User: How can a small helical binder grip a surface that mixes charged side chains, hydrophobic patches and exposed loop backbone? My target is a NUDIX hydrolase from Streptomycetaceae.

Target sequence: MSDERPAGWLPREEYLRTLPKTTAYTSMYFTDRAGRPVLLKASYTRTDTWQNPGGTMDPGETPWQTAVRETFEETGIVVTGTRPLLLTHFLAAGDDCPYGRIGFLFDGGVLTGHEIDAIVLDPAEHSAWQVRELADWKPDLTPDSFARLTACHTARATGRAGYLESARR

Starting binder: GDDEDDEDFEELLEVFIRQMKAMIEFLESIKKNSKKRFNPKKDANILRNSILRIKYLLKELFKFF

Predicted complex (target, then binder):
């Protein structure tokens, strides 16, 4: 004897509230003409860290819209057109946050020297920017962050987007 | 002025035009959402930083004149 639940009888709003929640973040991968990644130094964290421009999605935004907006707000860099996704990242829920997070890491492209020199940072959020060879970033990144940076580099070179998961709590 | 200078000027001008378009879009976003509650201090900082970037790009453009 099989049991069937009347799963379809929840009102739409009640049903939507039962769904698990996952947040999304984005970032934008940039290099100079020599293929060297451009990163921003966060002004205040428990560990100062280098990161791509990016942030959490606002309500009603797509990941692409978020990436473009956050990049402009944080650096002034203007990204136009359609650009490839380089990496999808899943960060599992942990002690700090009960929700999983999905990251969309886009290819922001190659910046001219003028675009890099025109970067203006909000010192409350970022204290510096630097351009370095990929390998030279390794000592200043966590292994997880360096793996994501490397995955973005590889995805641009091959034309094939990657997927990574983090289990860190 | 030779071919390399012309290419540098056009590249810089393209960057400047993109920056101006982005600033217009930002201002239009503020206008569209003016009746919603926003953080006006954040918006002012973004606008100020955009002006600083435009000022820098103009200074570089003037080197060609």
């Amino acid at each position: 004897m099989s049991d069937e639940r009347p799963a379809g009888w929840l009102p739409r709003e009640e049903y939507l509230r039962t769904l698990p929640k996952t947040t999304a973040y984005t970032s934008m991968y940039f290099t100079d003409r020599a293929g060297r990644p451009v990163l921003l130094k966060a002004s205040y964290t428990r560990t100062d860290t280098w990161q791509n421009p990016g942030g959490t999605m606002d309500p009603g935004e797509t990941p692409w819209q978020t990436a473009v907006r956050e990049t402009f707000e944080e650096t002034g860099i203007v990204v136009t057109g359609t650009r490839p996704l380089l990496l999808t990242h899943f960060l599992a829920a942990g002690d700090d946050c009960p929700y999983g997070r999905i990251g969309f890491l886009f290819d922001g492209g190659v910046l001219t020297g003028h675009e890099i020199d025109a970067i203006v940072l909000d010192p409350a959020e970022h204290s510096a920017w630097q351009v370095r060879e990929l390998a030279d970033w390794k000592p200043d990144l966590t292994p997880d962050s360096f793996a994501r940076l490397t995955a973005c580099h590889t995805a641009r070179a091959t034309g094939r987007a990657g997927y990574l998961e983090s289990a860190r709590r | 002025g030779d071919d390399e200078d012309d290419e540098d000027f056009e590249e810089l001008l393209e960057v400047f035009i993109r920056q101006m378009k982005a600033m217009i879009e930002f201002l239009e976003s503020i206008k569209k959402n003016s009746k919603k509650r926003f953080n006006p201090k954040k918006d002012a900082n973004i606008l100020r930083n955009s002006i600083l970037r435009i000022k820098y790009l103009l200074k570089e453009l003037f080197k060609f004149f």

Model: It has to cover the hydrophobic patches while giving buried polar groups partners. Here the binder's first helix lies along the target's Phe72, Val78, His114 and Glu115, and its second along Glu73, Ala118 and Val120. All structures and outcomes discussed are computed, not measured. Each variant changes the baseline, the best binder so far.

User: What does R18Q/K42R/Y56E do?

Model: It is predicted to weaken binding greatly, with no reliable placement on the target. Binder Arg18 had paired with target Glu115, Lys42 with Glu73, and Tyr56 had rested against Asp117 and Ala118. Losing a salt bridge and putting an acid near Asp117 could both hurt.

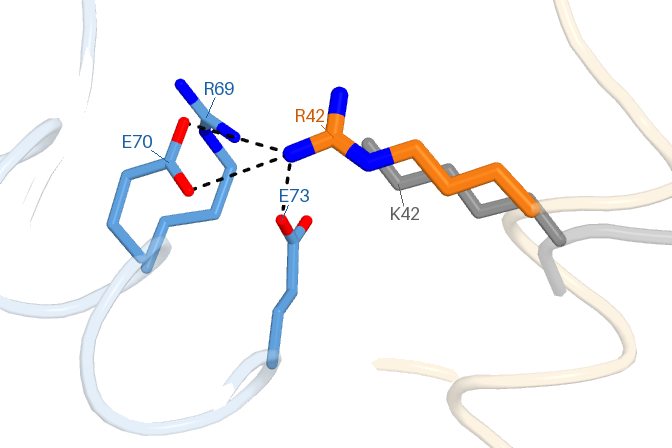
K42R near target Arg69, Glu70 and Glu73, with the old side chain gray, the new one orange and target residues blue. Here and below, any dashes link polar atoms that lie close in one sampled model; the text follows the consensus of the predictions, so the two can differ.

User: And L12Y/R18V?

Model: Predicted binding is far weaker. Binder Tyr12 adds a hydrogen bond to target His114, and Val18 still touches Val78, but the Glu115 salt bridge disappears. That loss may matter, though the tyrosine could share the blame.

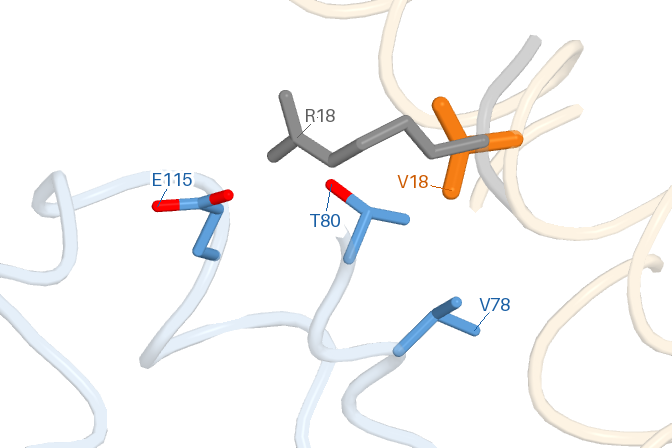
R18V with target Val78, Thr80 and Glu115.

User: How about V15L/L52P?

Model: Predicted binding is about the same. Binder Leu15 and Pro52 keep their predecessors' contacts with target Glu115 and Val120, while other contacts come and go. Proline usually disrupts helices, and the contacts don't explain its tolerance here.

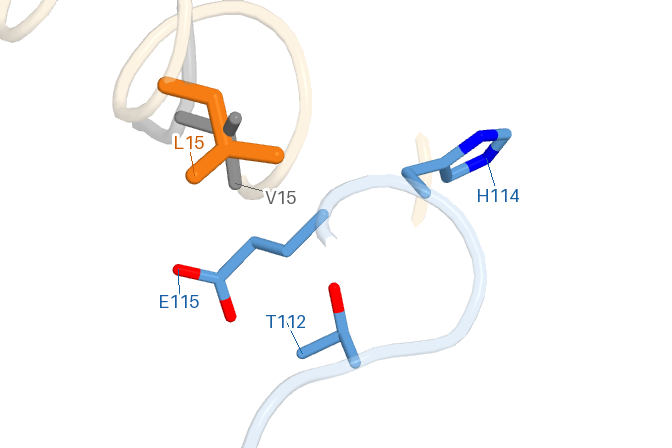
V15L with target Thr112, His114 and Glu115.

User: A22V/N45R/R53S?

Model: This is predicted to weaken binding sharply, leaving the complex uncertain. Binder Ala22 sat against target Phe72 and Val78, where valine may crowd, and Asn45 only grazed Asp122. Serine probably cannot replace Arg53's reach across Thr75, Gly76, Ala118 and Val120.

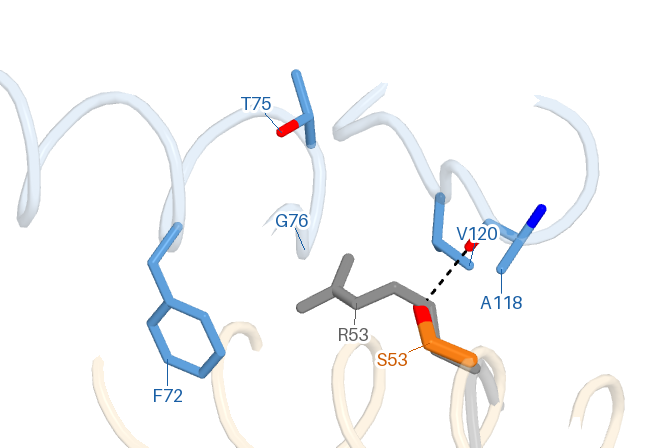
R53S with target Phe72, Thr75, Gly76, Ala118 and Val120.

User: What about V15T alone?

Model: It leaves predicted binding essentially unchanged. Threonine is about valine's size and still meets target Glu115, so this first-helix position seems to tolerate a hydroxyl.

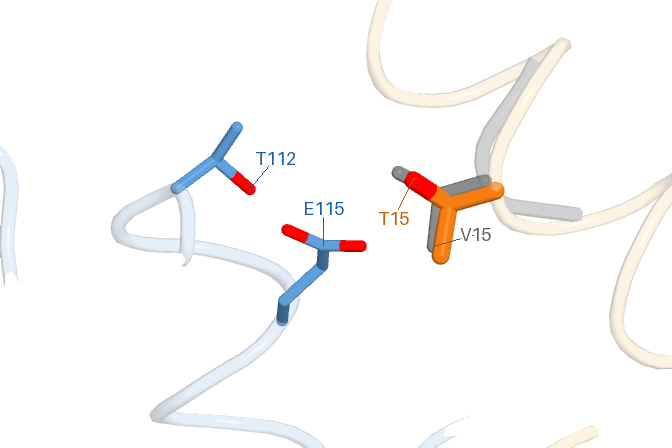
V15T with target Thr112 and Glu115.

User: L12N/Y56N?

Model: Binding is predicted to be much weaker, with no dependable docking. Binder Leu12 had covered target His114, and Tyr56 had covered Asp117 and Ala118. Small polar amides plausibly cover too little.

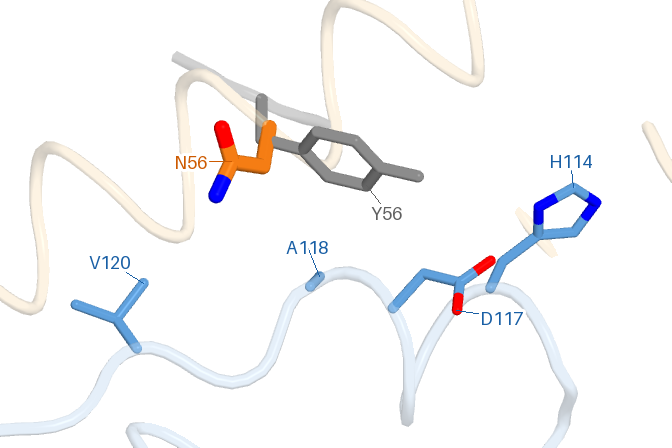
Y56N with target His114, Asp117, Ala118 and Val120.

User: K42H/R53M/E60S?

Model: A large loss of binding is predicted, and the binder's position becomes unclear. Histidine is a poor substitute in Lys42's salt bridge to target Glu73, methionine cannot make Arg53's hydrogen bond to the Thr75 backbone, and serine may fall short of His114. Their separate effects are unknown.

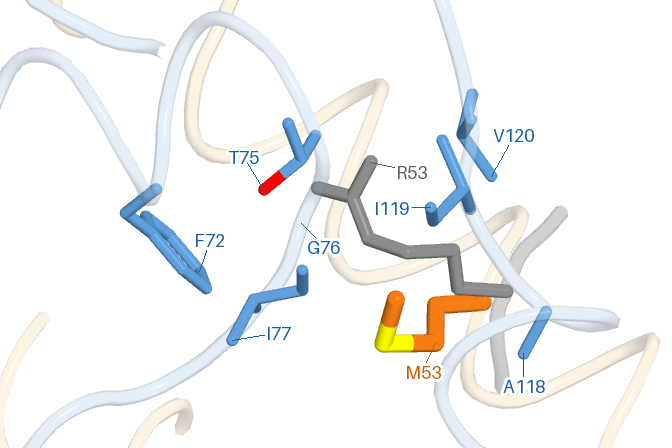
R53M with target Thr75, Gly76, Ala118, Val120 and neighbors.

User: And L12T by itself?

Model: It is predicted to weaken binding. Binder Thr12 keeps touching target His114 and even adds a hydrogen bond. The inference is that leucine's shape and nonpolar surface are worth more against that ring.

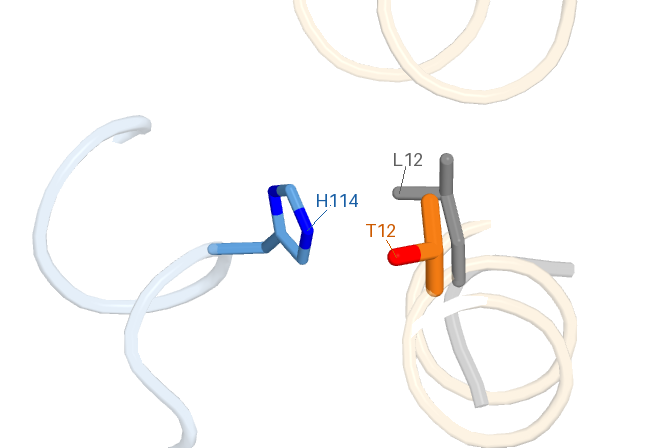
L12T with target His114.

User: L12V/R53I/L57Q?

Model: Predicted binding drops steeply, and no trustworthy complex emerges. Valine shortens the side chain facing target His114, isoleucine cannot hydrogen bond as binder Arg53 did, and glutamine puts a polar group where Leu57 met Ala118. Any could contribute.

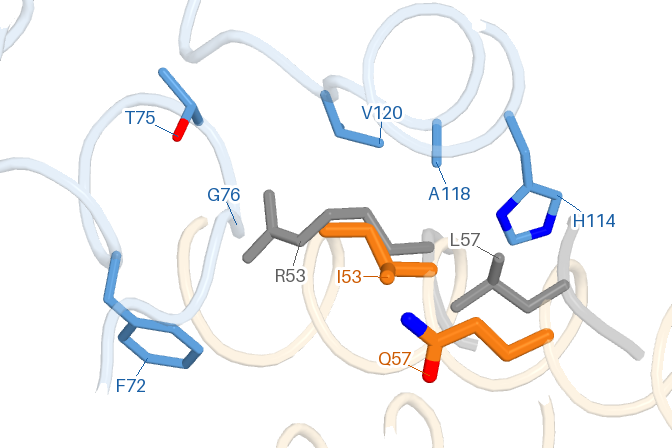
R53I/L57Q with target Thr75, Gly76, His114, Ala118 and neighbors.

User: E11D/A22I/Y56I?

Model: These are predicted to weaken binding greatly, leaving the arrangement unresolved. Binder Glu11, which paired with target Arg33, gets shorter, and position 56 loses its ring. Isoleucine may also be too bulky for Ala22's place against target Phe72 and Val78.

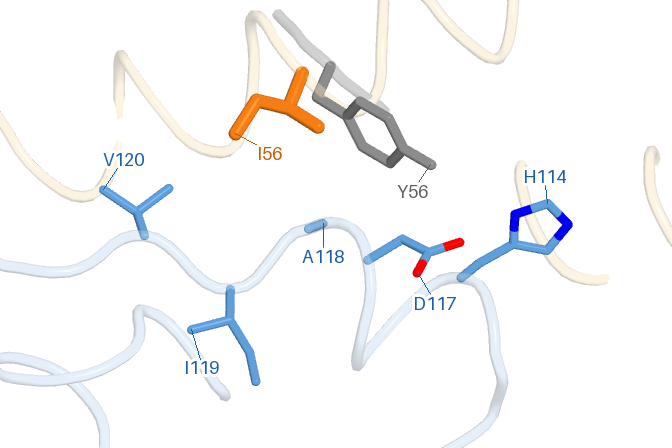
Y56I with target Asp117, Ala118, Val120 and neighbors.

User: What does N45I do?

Model: It is predicted to strengthen binding, and becomes the baseline. Asn45, on the binder's second helix, hardly reached target Asp122, whereas isoleucine settles against it. Added surface contact is a likely reason, perhaps helped by isoleucine's greater helix preference.

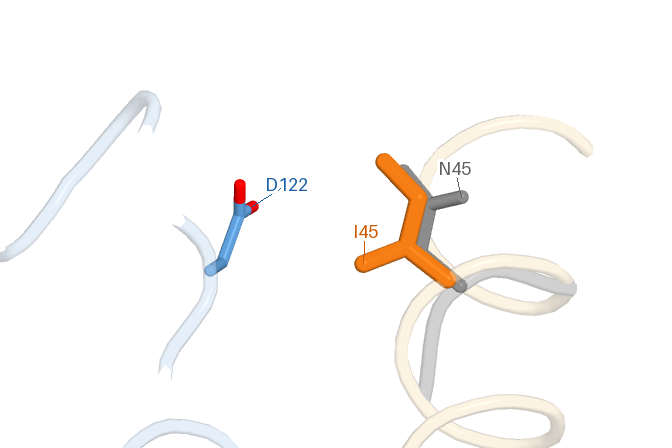
N45I with target Asp122.

User: E11D/L12I/L52H?

Model: Predicted binding is much weaker. Yet binder Asp11 keeps the salt bridge to target Arg33, Ile12 still meets His114, and His52 still meets Val120. Position 11 loses touch with target Thr112 and binder Glu60 with His114, but that hardly explains so large a drop.

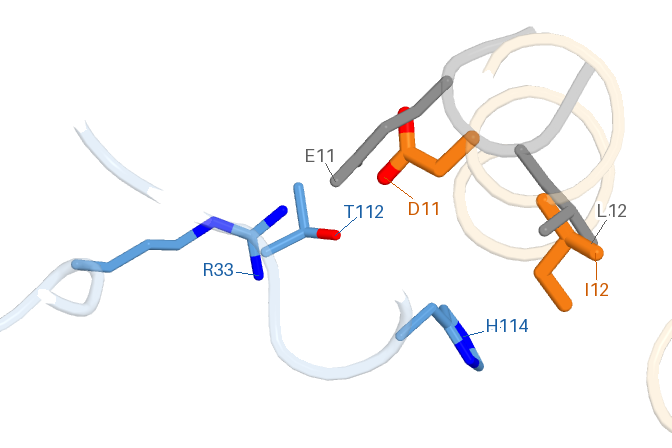
E11D/L12I with target Arg33, Thr112 and His114.

User: R18L/Q19I?

Model: The pair is predicted to weaken binding severely, with no credible bound position. Nonpolar side chains can make neither binder Arg18's salt bridge to target Glu115 nor Gln19's hydrogen bond to the Gly76 backbone, which may leave those groups without partners.

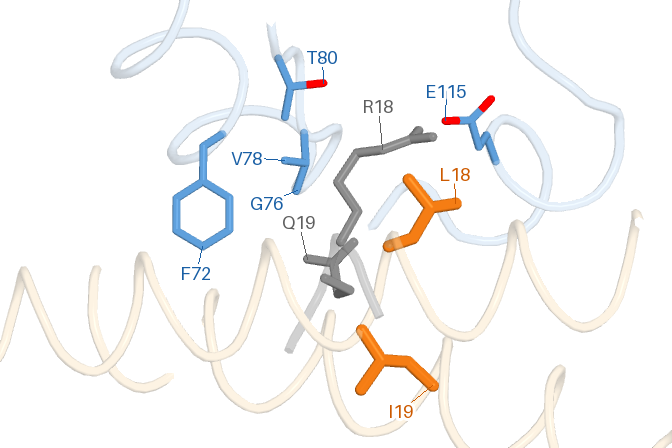
R18L/Q19I laid onto the earlier design's pose, with target Gly76, Val78, Glu115 and neighbors.

User: F38H/R53Y/Y56K?

Model: This is predicted to strengthen binding, and all three changes enter the baseline. Binder Tyr53 gives up arginine's backbone hydrogen bonds but lies across target Thr75, Gly76, Ile77, Ala118 and Ile119, and bonds to the Glu115 backbone. Lys56 leaves target Asp117, runs along Ala118 and Val120, and bonds to the Ile119 backbone. Binder loop position 38 has no lasting target contact before or after. The ring and lysine seem the likelier contributors, though neither is isolated.

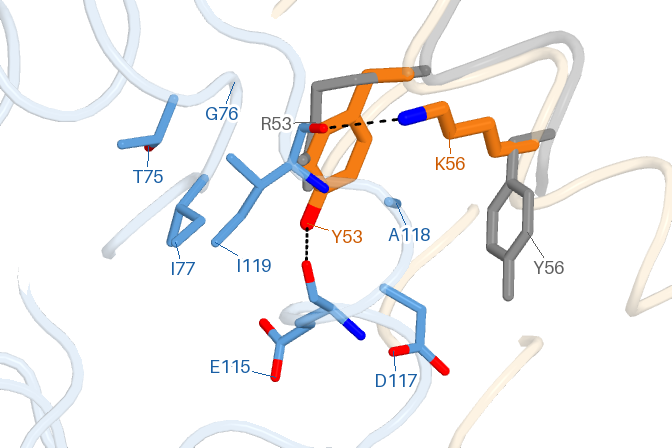
R53Y/Y56K with target Gly76, Ile77, Ala118, Ile119 and neighbors.

User: E11T/L12V/L52I?

Model: Weaker binding is predicted. Binder Thr11 loses the salt bridge to target Arg33 and Val12 loses His114, while Ile52 stays on Val120. The binder shifts, gaining contacts with target Val68, Arg69 and Phe72, which suggests positions 11 and 12 help hold the first helix in place.

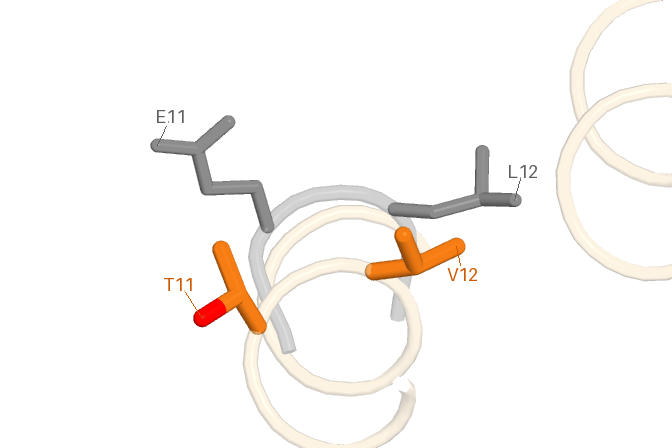
E11T/L12V with the old binder laid onto the new pose, and no target residue close enough to draw.

User: V15I/Q19S?

Model: The pair is predicted to strengthen binding and is carried forward. Binder Ile15 reaches target Thr112 as well as Glu115, while Ser19 gives up the Gly76 hydrogen bond and only brushes Val78. Binder Ala22 and Ile45 regain contacts with target Phe72 and Asp122, though Tyr53 loses Thr75 and its Glu115 bond. A closer fit may outweigh the lost bonds, but neither change earns the credit alone.

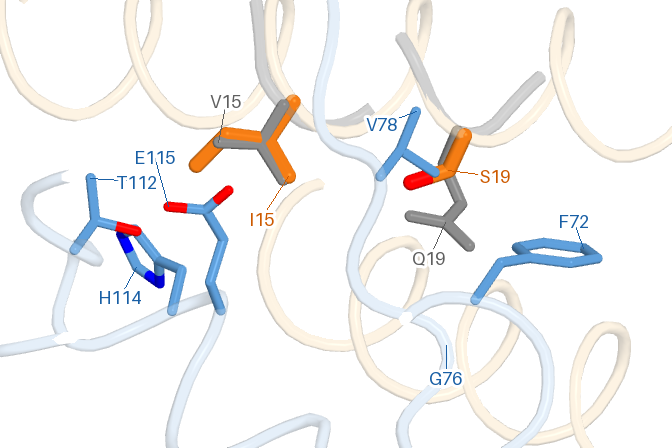
V15I/Q19S with target Gly76, Val78, Thr112, Glu115 and neighbors.

User: L12T/R18H/Y53K?

Model: Predicted binding falls sharply, and the binder cannot be placed with confidence. L12T was already unfavorable alone. Histidine probably cannot match binder Arg18's links to target Glu115 and the Val78 backbone, and lysine lacks Tyr53's broad face against Gly76, Ile77, Ala118 and Ile119.

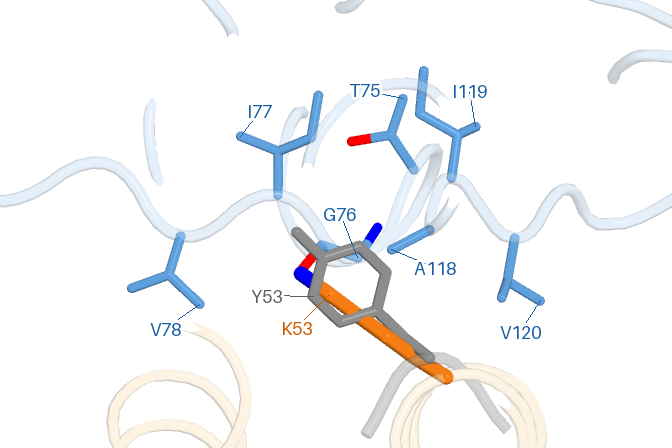
Y53K with target Gly76, Ile77, Ala118, Ile119 and neighbors.

User: Which design comes out best?

Model: The one carrying V15I/Q19S/F38H/N45I/R53Y/Y56K. It is predicted to bind far more strongly than the start, with a confidently modelled interface.

Final binder: GDDEDDEDFEELLEIFIRSMKAMIEFLESIKKNSKKRHNPKKDAIILRNSILYIKKLLKELFKFF

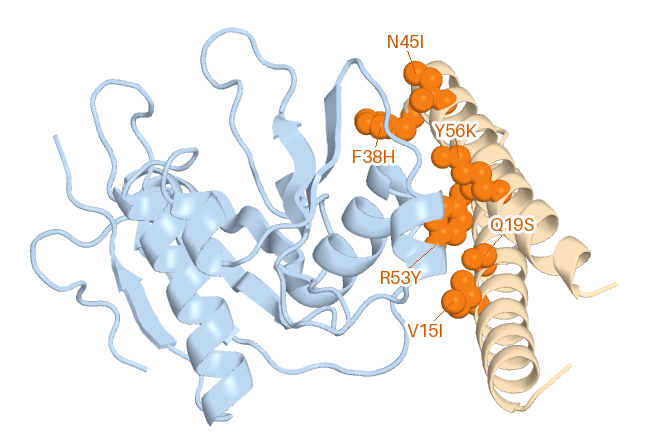
The final complex, with the target pale blue, the binder pale orange and side chains that differ from the start as orange spheres.

User: So what does this target want from a binder?

Model: On the binder's first helix, the predictions favor Glu11 pairing with target Arg33, Leu12 against His114, and Arg18 linking Glu115 with the Val78 backbone. Position 15 is tolerant, with isoleucine favored alongside Ser19, and small Ala22 suits the spot against target Phe72 and Val78.

On the second helix, they favor Ile45 against target Asp122, an aromatic Tyr53 across Gly76, Ile77, Ala118 and Ile119, and a long Lys56 reaching the Ile119 backbone. Binder Lys42 keeps its salt bridge to target Glu73.

They disfavor replacing binder Leu12 or Arg18, enlarging Ala22, or putting shorter side chains at 53 and 56, although most of that evidence comes from combined changes. An extra hydrogen bond is not enough reason to give up a well-fitting nonpolar contact.